The target is Globin-2.

Target sequence: VSQADIAAVQTSWRRCYCSWDNEDGLKFYQTLFDSNSKIRHAFESAGATNDTEMEKQANLFGLMMTQFIDNLDDTTALNYKISGLMATHKTRNVVDPALFAIALNELVKFIGNQQPAWKNVTAVILSQMKIALSSN

Starting binder sequence: GLTPEQEELLIQAGLFYLDVFAEQARRKARRGEVEPPEDLRSEETARALGLYLLENPGAPADLAADPERAQEVPRELRERARAR

Structure prediction before any mutation:
Amino acid sequence: VSQADIAAVQTSWRRCYCSWDNEDGLKFYQTLFDSNSKIRHAFESAGATNDTEMEKQANLFGLMMTQFIDNLDDTTALNYKISGLMATHKTRNVVDPALFAIALNELVKFIGNQQPAWKNVTAVILSQMKIALSSN
Amino acid sequence: GLTPEQEELLIQAGLFYLDVFAEQARRKARRGEVEPPEDLRSEETARALGLYLLENPGAPADLAADPERAQEVPRELRERARAR
Repeated sequence: VSQADIAAVQTSWRRCYCSWDNEDGLKFYQTLFDSNSKIRHAFESAGATNDTEMEKQANLFGLMMTQFIDNLDDTTALNYKISGLMATHKTRNVVDPALFAIALNELVKFIGNQQPAWKNVTAVILSQMKIALSSN
Repeated sequence: GLTPEQEELLIQAGLFYLDVFAEQARRKARRGEVEPPEDLRSEETARALGLYLLENPGAPADLAADPERAQEVPRELRERARAR
């Protein structure tokens, strides 16, 4: 990803994240579930059956994305943080990158601006997630 | 027992979530909502937190929603580890 892509995504995310915890994060998750029954089913099967639990997951997702976006300009730091997130999934043998791919694609649609830059950045993040999940 | 590779995974996971919770607390502290976070970042604390999260898979979301608990849990885990 280019420095221009990084700057565009960092600016775009900062604007989106200003209202994430109070509103937009929950709206993102609701949109994700409405568009993707496989993800809705997985969420409900894990026992998360109400807006309060959905909001908690959305808030956590926003914090995780912030960790990744803030480090796009430091590949070593970015990869280490992605590996850290994936480490819990690996120790529980929950290794399904397809759900991450769906969520990241829906995030790009939800944000609605800087689409080429966001697509480039989320592709890098997803690629590193897959590498982290398949190593060790 | 854990292999060295498994232990490193727990440390990596722990460090990631320590950073997540610290950044959350710093954001809230800048808005005046909470006190500035204590620096809990260490391999010792990360290892203990990583194991805790493995044993409690819902904890990341619950702790993210409860900043006071997000500070208390790693602090308690660090103190327990030091007491050994």

Every structure described here, and every gain, loss or neutral effect, is a computational estimate rather than a measurement.

## Mutant 1

Computed for the binder changes Ala13 to Met, Arg27 to Met and Asp62 to Tyr: weaker binding than the starting design, which remains the running best. Met13 in helix 1 rests more fully against target Ala87 and Thr88. However, Met27 loses the arginine's hydrogen bond to target Tyr17 and salt bridge to target Asp21, while Tyr62 in helix 3 gives up the salt bridge to target Lys56. The lost charge pairs plausibly outweigh the added packing.

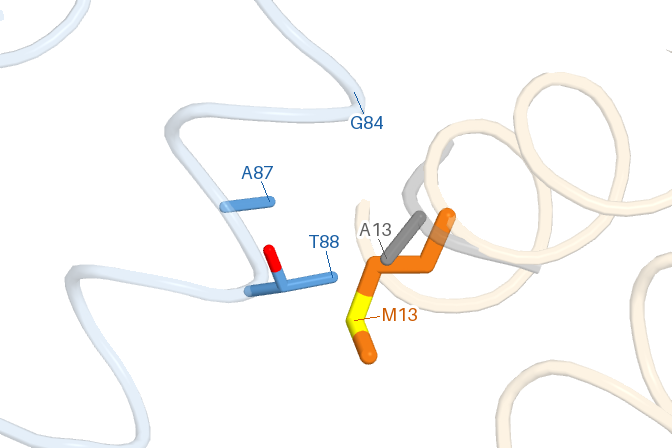
Ala13 to Met beside Gly84, Ala87 and Thr88, with the old side chain gray, the new one orange and target residues blue. In every panel, a dashed line is a polar contact in that particular model; some don't hold up in repeat predictions, and the text doesn't count them.

## Mutant 2

Our calculations indicate that Gln12 to Glu, Asp19 to Glu and Glu23 to Pro together strongly disfavor complex formation. The mutant cannot be placed reliably on the target, so its contacts are unknown. In the running best, Asp19 pairs with target Lys81, while Gln12 and Glu23 only graze the surface. Proline may distort helix 1, which carries all three changes, but its effect is not isolated.

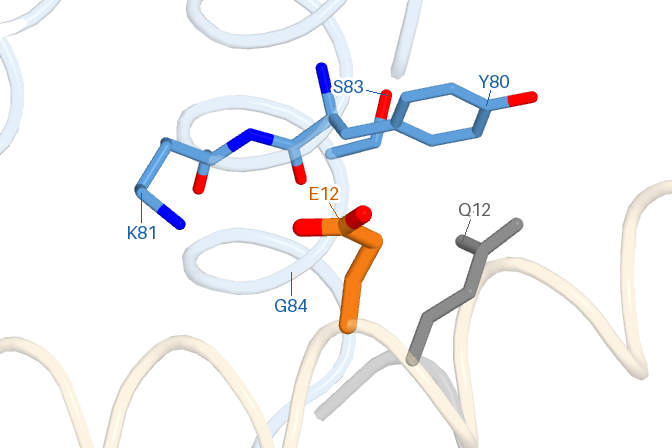
Gln12 to Glu near target Tyr80, Lys81, Ser83 and Gly84.

## Mutant 3

The predicted outcome of Leu54 to Phe and Asp62 to Glu for target engagement is essentially no change, and neither is kept. In helix 2, Phe54 retains the contact with target Thr91 and adds packing and a backbone hydrogen bond with target Arg92. Glu62 preserves the salt bridge to target Lys56, suggesting that either acid can serve here.

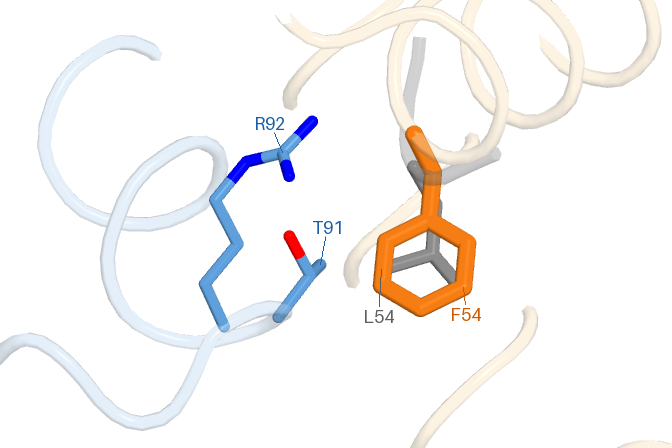
Leu54 to Phe beside target Thr91 and Arg92.

## Mutant 4

Computed for Leu9 to Ala and Val20 to Thr, both in helix 1: about the same binding as the running best, which stands. The short Ala9 only brushes target Ala87 and Thr91, where leucine packs. Thr20, similar in shape to valine, still lies against target Leu63 and Gln67, and binder Pro60 gains contact with target Leu60.

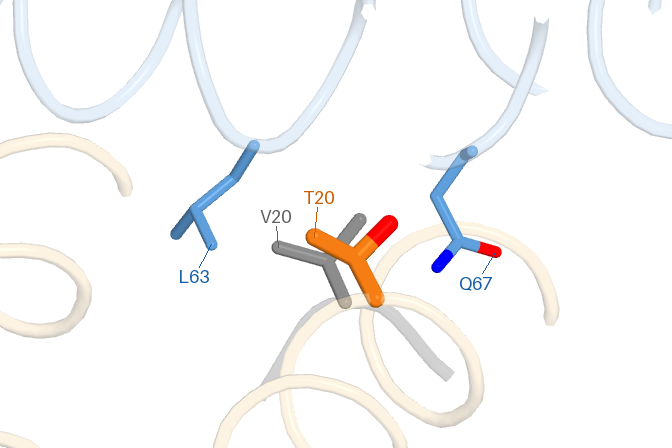
Val20 to Thr beside target Leu63 and Gln67.

## Mutant 5

Our calculations indicate that Glu8 to Arg favors complex formation, and this mutant becomes the running best. Glu8, early in helix 1, has no persistent target contact, whereas Arg8 just reaches Asn136, the last residue of the target chain. So light a contact explains little, although a positive side chain may suit the negatively charged chain end better than an acid does.

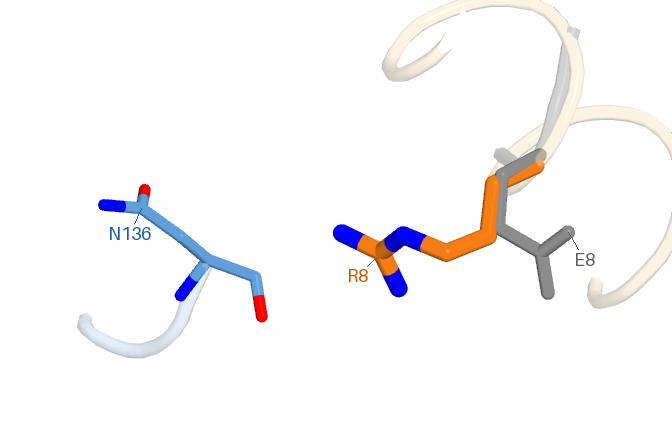
Glu8 to Arg near target Asn136, with the old binder superposed on the new pose.

## Mutant 6

The predicted outcome of Leu10 to Tyr, Ala13 to Ser and Tyr17 to Asp for target engagement is a large loss, with no dependable binding arrangement. In the running best, these helix 1 residues cover a continuous patch: Leu10 meets target Thr91, Ala13 meets Ala87 and Thr88, and binder Tyr17 meets Thr88. Making this face more polar probably undermines its packing, though no single change can be blamed.

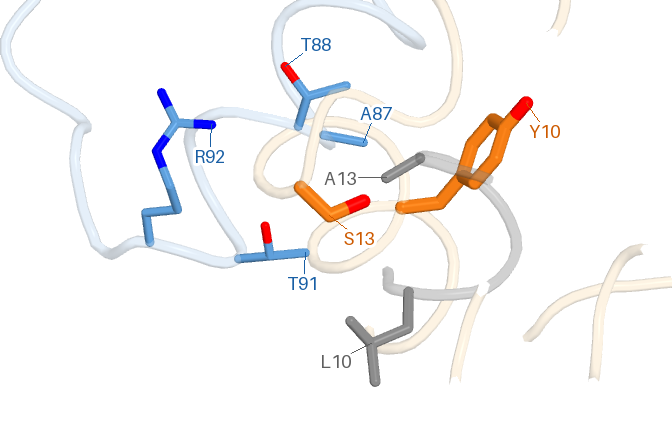
Leu10 to Tyr and Ala13 to Ser, superposed on the earlier design's pose, near target Ala87, Thr88, Thr91 and Arg92.

## Mutant 7

Computed for Gln12 to Thr: weaker binding, so glutamine stays. The side chain's contact moves from target Ala87 to Ser83. Binder Leu10 and Val20 lose contact with target Thr91 and Met64, respectively, while binder Leu9 and Leu15 pick up target Thr91 and Tyr80. The shorter, branched threonine may seat helix 1 less favorably.

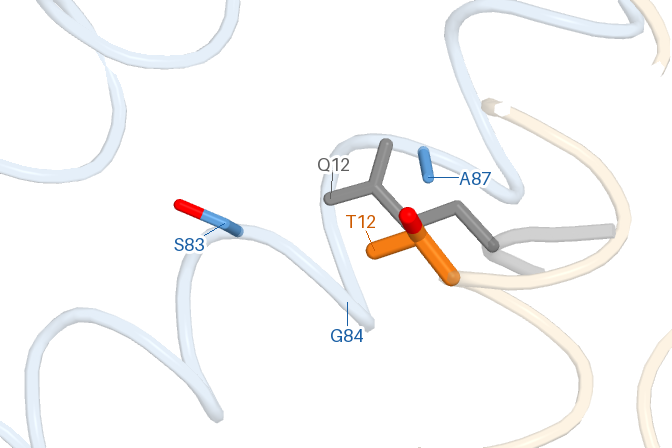
Gln12 to Thr near target Ser83, Gly84 and Ala87.

## Mutant 8

Our calculations indicate that Phe16 to Leu with Ala64 to Gln is neutral toward complex formation, and the running best is retained. Leu16 occupies the same site as phenylalanine, among target Met64, Lys81, Gly84 and Leu85, so an aromatic ring seems dispensable. In helix 3, Gln64 keeps the contact with target Leu60, adds Asn59 and hydrogen bonds to the Lys56 backbone. Elsewhere, helix 1 trades some contacts for others.

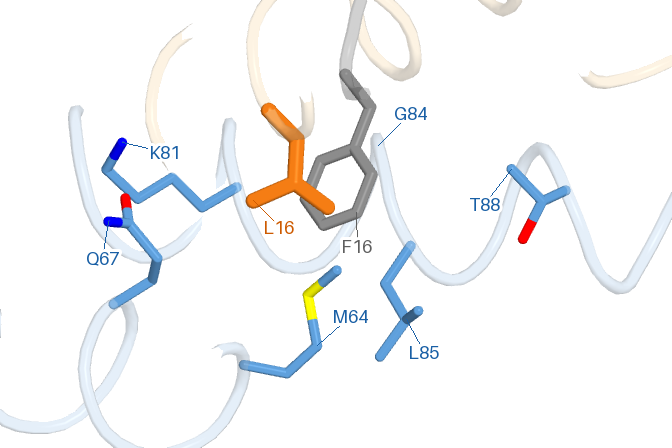
Phe16 to Leu among target Met64, Gln67, Lys81, Gly84, Leu85 and Thr88.

## Mutant 9

The predicted outcome of Glu5 to Arg, Leu15 to Asn and Glu23 to Gln for target engagement is an improvement, and all three helix 1 changes carry forward. Where Glu5 only skims target Asn136, Arg5 packs against it and forms a hydrogen bond, despite lying near the like-charged target Lys90. Asn15 lightly touches target Tyr80, and Gln23 sits loosely by target Gln67 and Asp70. Both the new hydrogen bond and the removal of an acid near Asp70 could contribute.

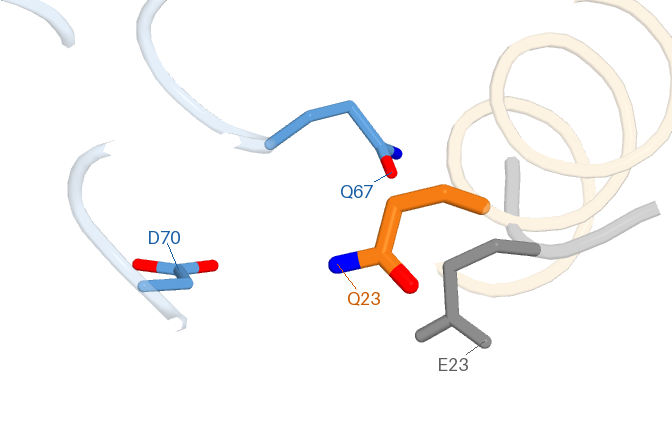
Glu23 to Gln near target Gln67 and Asp70.

## Mutant 10

Computed for Thr45 to Val in helix 2 and Pro74 to Ala in helix 4: tighter binding, making this the running best. Neither position has a lasting target contact before or after, so any effect is presumably indirect, perhaps through the binder's fold. Elsewhere, binder Gln23 now rests on target Leu63, and binder Arg27 regains packing and a hydrogen bond with target Tyr17.

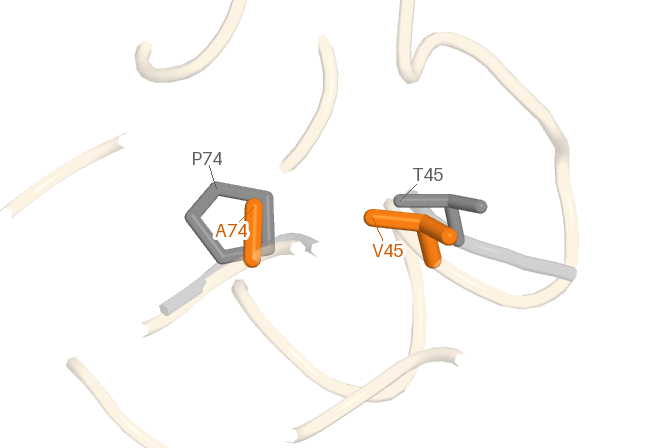
Thr45 to Val and Pro74 to Ala, with no target residue close enough to be drawn.

## Mutant 11

Our calculations indicate that Ala64 to Gly is neutral toward complex formation, and it is not adopted. Ala64 only grazes target Leu60 and Leu63, and glycine keeps a faint contact with Leu63. The methyl group appears to contribute little.

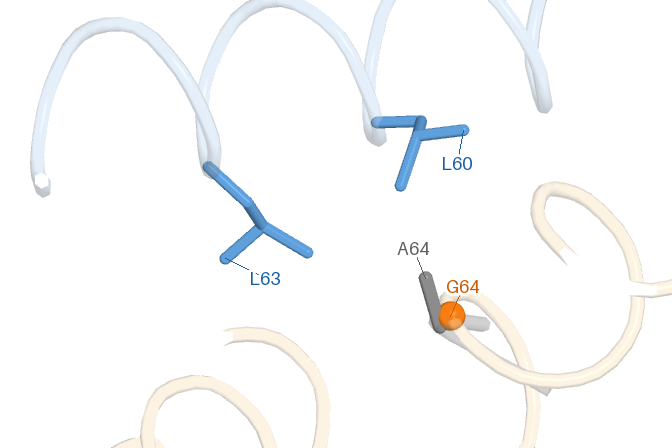
Ala64 to Gly near target Leu60 and Leu63.

## Mutant 12

The predicted outcome of Arg8 to Asp, Leu9 to Val and Gln23 to Arg for target engagement is a large loss. In the running best, Arg8 and Arg5 both hydrogen bond to target Asn136, and the mutant loses these bonds. Val9 keeps target Ala87 but no longer reaches Lys90. Arg23 gains a salt bridge to target Asp70 but forfeits the glutamine's hydrogen bonds to target Gln67 and the Leu63 backbone. The new charge pair apparently cannot offset the combined losses.

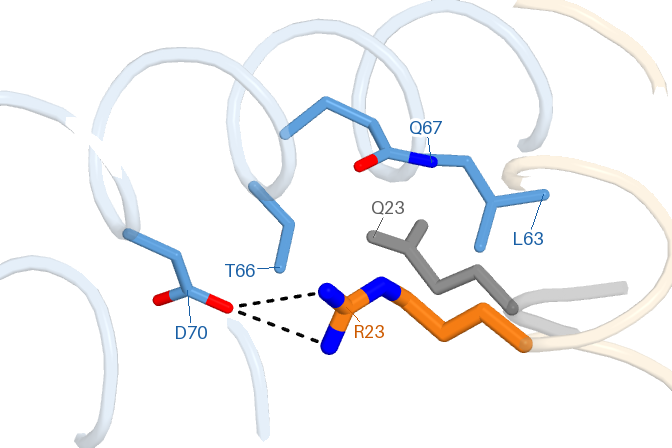
Gln23 to Arg near target Leu63, Thr66, Gln67 and Asp70.

## Mutant 13

Computed for Ala13 to Tyr: roughly unaltered binding, so alanine stays. Tyr13 keeps the contact with target Ala87 but not Thr88. Binder Arg8 loses its hydrogen bond to target Asn136, while binder Arg5 gains one to the target Ser135 backbone and binder Arg31 pairs with target Asp21. The interface seems to absorb the large ring by rearranging.

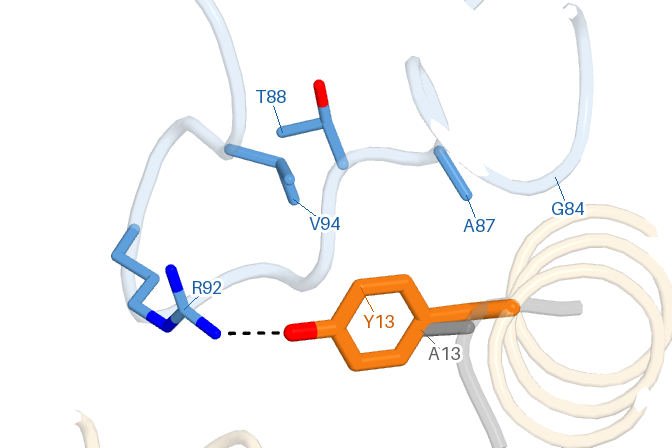
Ala13 to Tyr near target Gly84, Ala87, Thr88, Arg92 and Val94.

## Mutant 14

Our calculations indicate that Ala13 to Thr with Gln24 to Phe strongly disfavors complex formation. Thr13 hydrogen bonds to the target backbone at Ala87 and Thr88, and Phe24 lies against target Leu63, as glutamine does. Neighboring binder Gln23, however, loses its packing on target Leu63 and Thr66 and its hydrogen bond to the Leu63 backbone. Either the bulky ring or the branched threonine could be shifting helix 1.

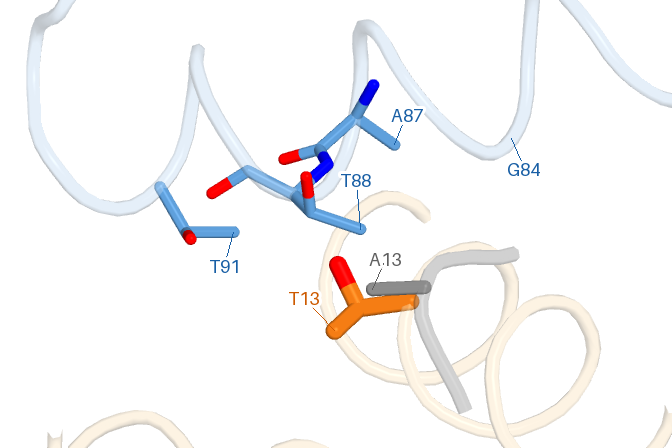
Ala13 to Thr near target Gly84, Ala87, Thr88 and Thr91.

## Mutant 15

The predicted outcome of Leu10 to Ser, Phe16 to Gln and Val20 to Thr for target engagement is a large loss. Ser10 no longer reaches target Thr91, and Gln16 loses target Leu85 while placing a polar amide beside Met64. Thr20 keeps target Leu63 and hydrogen bonds to Gln67. Because Thr20 is tolerated in mutant 4, lost hydrophobic packing at positions 10 and 16 is the likelier cause.

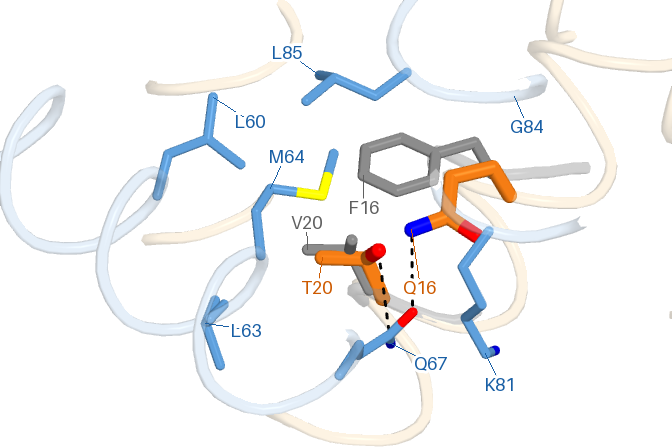
Phe16 to Gln and Val20 to Thr near target Leu63, Met64, Gln67, Lys81, Gly84 and Leu85.

## Mutant 16

Computed for Phe16 to Ala and Arg41 to Trp: much weaker binding, with no trustworthy placement on the target. Arg41 lies in a loop and makes no regular target contact, whereas Phe16 fills the site formed by target Met64, Lys81, Gly84 and Leu85. Emptying that site is the more direct explanation, although tryptophan might also disturb the binder.

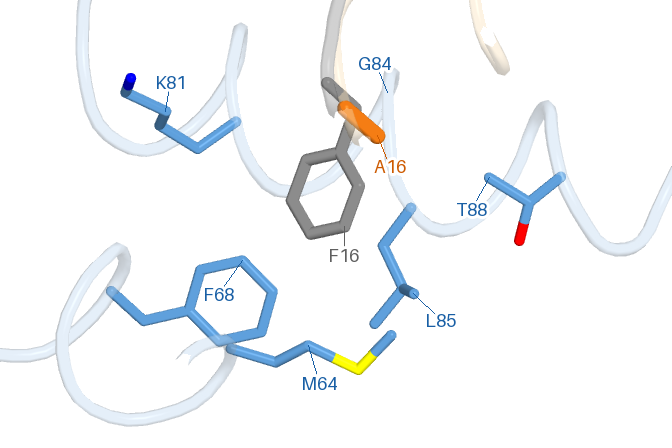
Phe16 to Ala, superposed on the earlier design's pose, among target Met64, Phe68, Lys81, Gly84, Leu85 and Thr88.

## Mutant 17

Our calculations indicate that Gln24 to Ser is neutral toward complex formation, and the running best stands. The smaller Ser24 still contacts target Leu63. Binder Arg27 moves its hydrogen bond from the side chain of target Tyr17 to its backbone, and binder Arg31 gains a salt bridge to target Asp21.

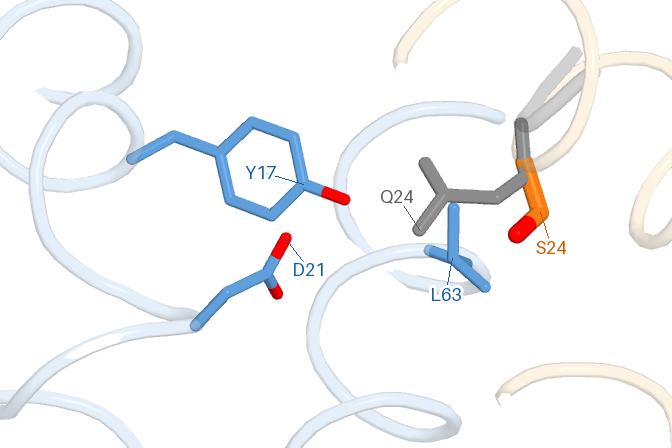
Gln24 to Ser near target Tyr17, Asp21 and Leu63.

## Mutant 18

The predicted outcome of Gln24 to Ala for target engagement is essentially no change, so glutamine is kept. Ala24 also rests on target Leu63, and binder Arg27 and Arg31 adjust as they do with serine. Position 24 therefore seems to need neither length nor a polar group.

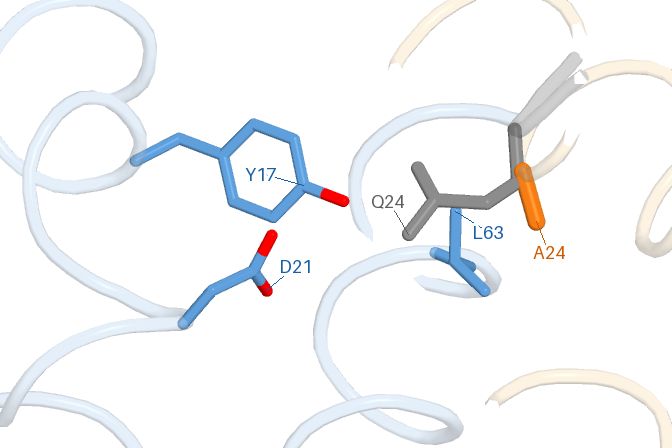
Gln24 to Ala near target Tyr17, Asp21 and Leu63.

## Mutant 19

Computed for Arg8 to Gln: weaker binding, and arginine stays. Gln8 loses the hydrogen bond to the target Asn136 backbone, and binder Arg5 also loses its bond to that residue. Together with mutant 5, this suggests that arginine's reach or positive charge is useful here, beyond simply removing an acid.

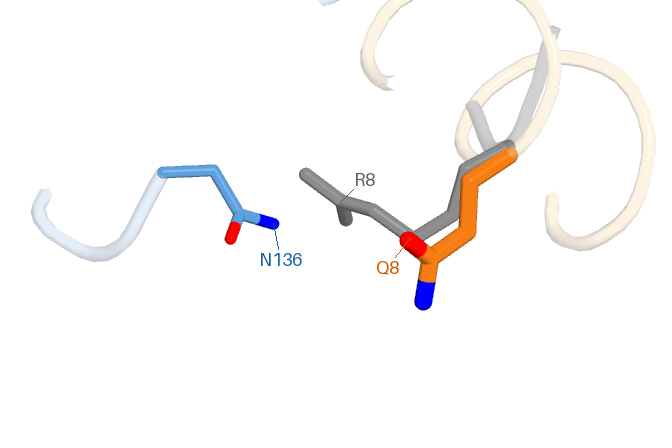
Arg8 to Gln near target Asn136.

## Final design and target preferences

The best design overall is mutant 10, which is predicted to bind far better than the start. It carries Glu5 to Arg, Glu8 to Arg, Leu15 to Asn, Glu23 to Gln, Thr45 to Val and Pro74 to Ala.

Final binder sequence: GLTPRQERLLIQAGNFYLDVFAQQARRKARRGEVEPPEDLRSEEVARALGLYLLENPGAPADLAADPERAQEVARELRERARAR

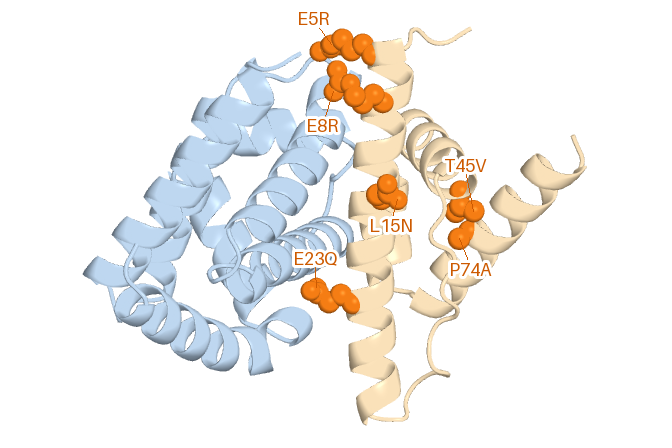
The whole final complex, with the target pale blue, the binder pale orange and side chains that differ from the start as orange spheres.

The predictions favor an interface carried mainly by binder helix 1. At its center, position 16 suits a sizeable hydrophobic side chain, Phe or Leu, against target Met64, Gly84 and Leu85. Binder Leu10, Ala13 and Tyr17 cover target Ala87, Thr88 and Thr91, and Val20 meets target Leu63 and Gln67. Single changes support Arg at position 8, facing target Asn136, and Gln over Thr at position 12.

Evidence from combined changes favors Arg5 near target Asn136, Gln23 hydrogen bonding to target Leu63 and Gln67, and retaining the salt bridges from binder Arg27 to target Asp21 and from an acid at position 62 to target Lys56. Binder Asp19 also pairs with target Lys81. Position 24 accepts small residues, position 64 accepts glycine, and position 13 tolerates tyrosine.

The predictions argue against an acid or Gln at position 8. With less certainty, because these changes occur only in combinations, they also argue against small or polar residues at position 16, a more polar face at positions 10, 13 and 17, proline at position 23, and pairing Thr13 with Phe24.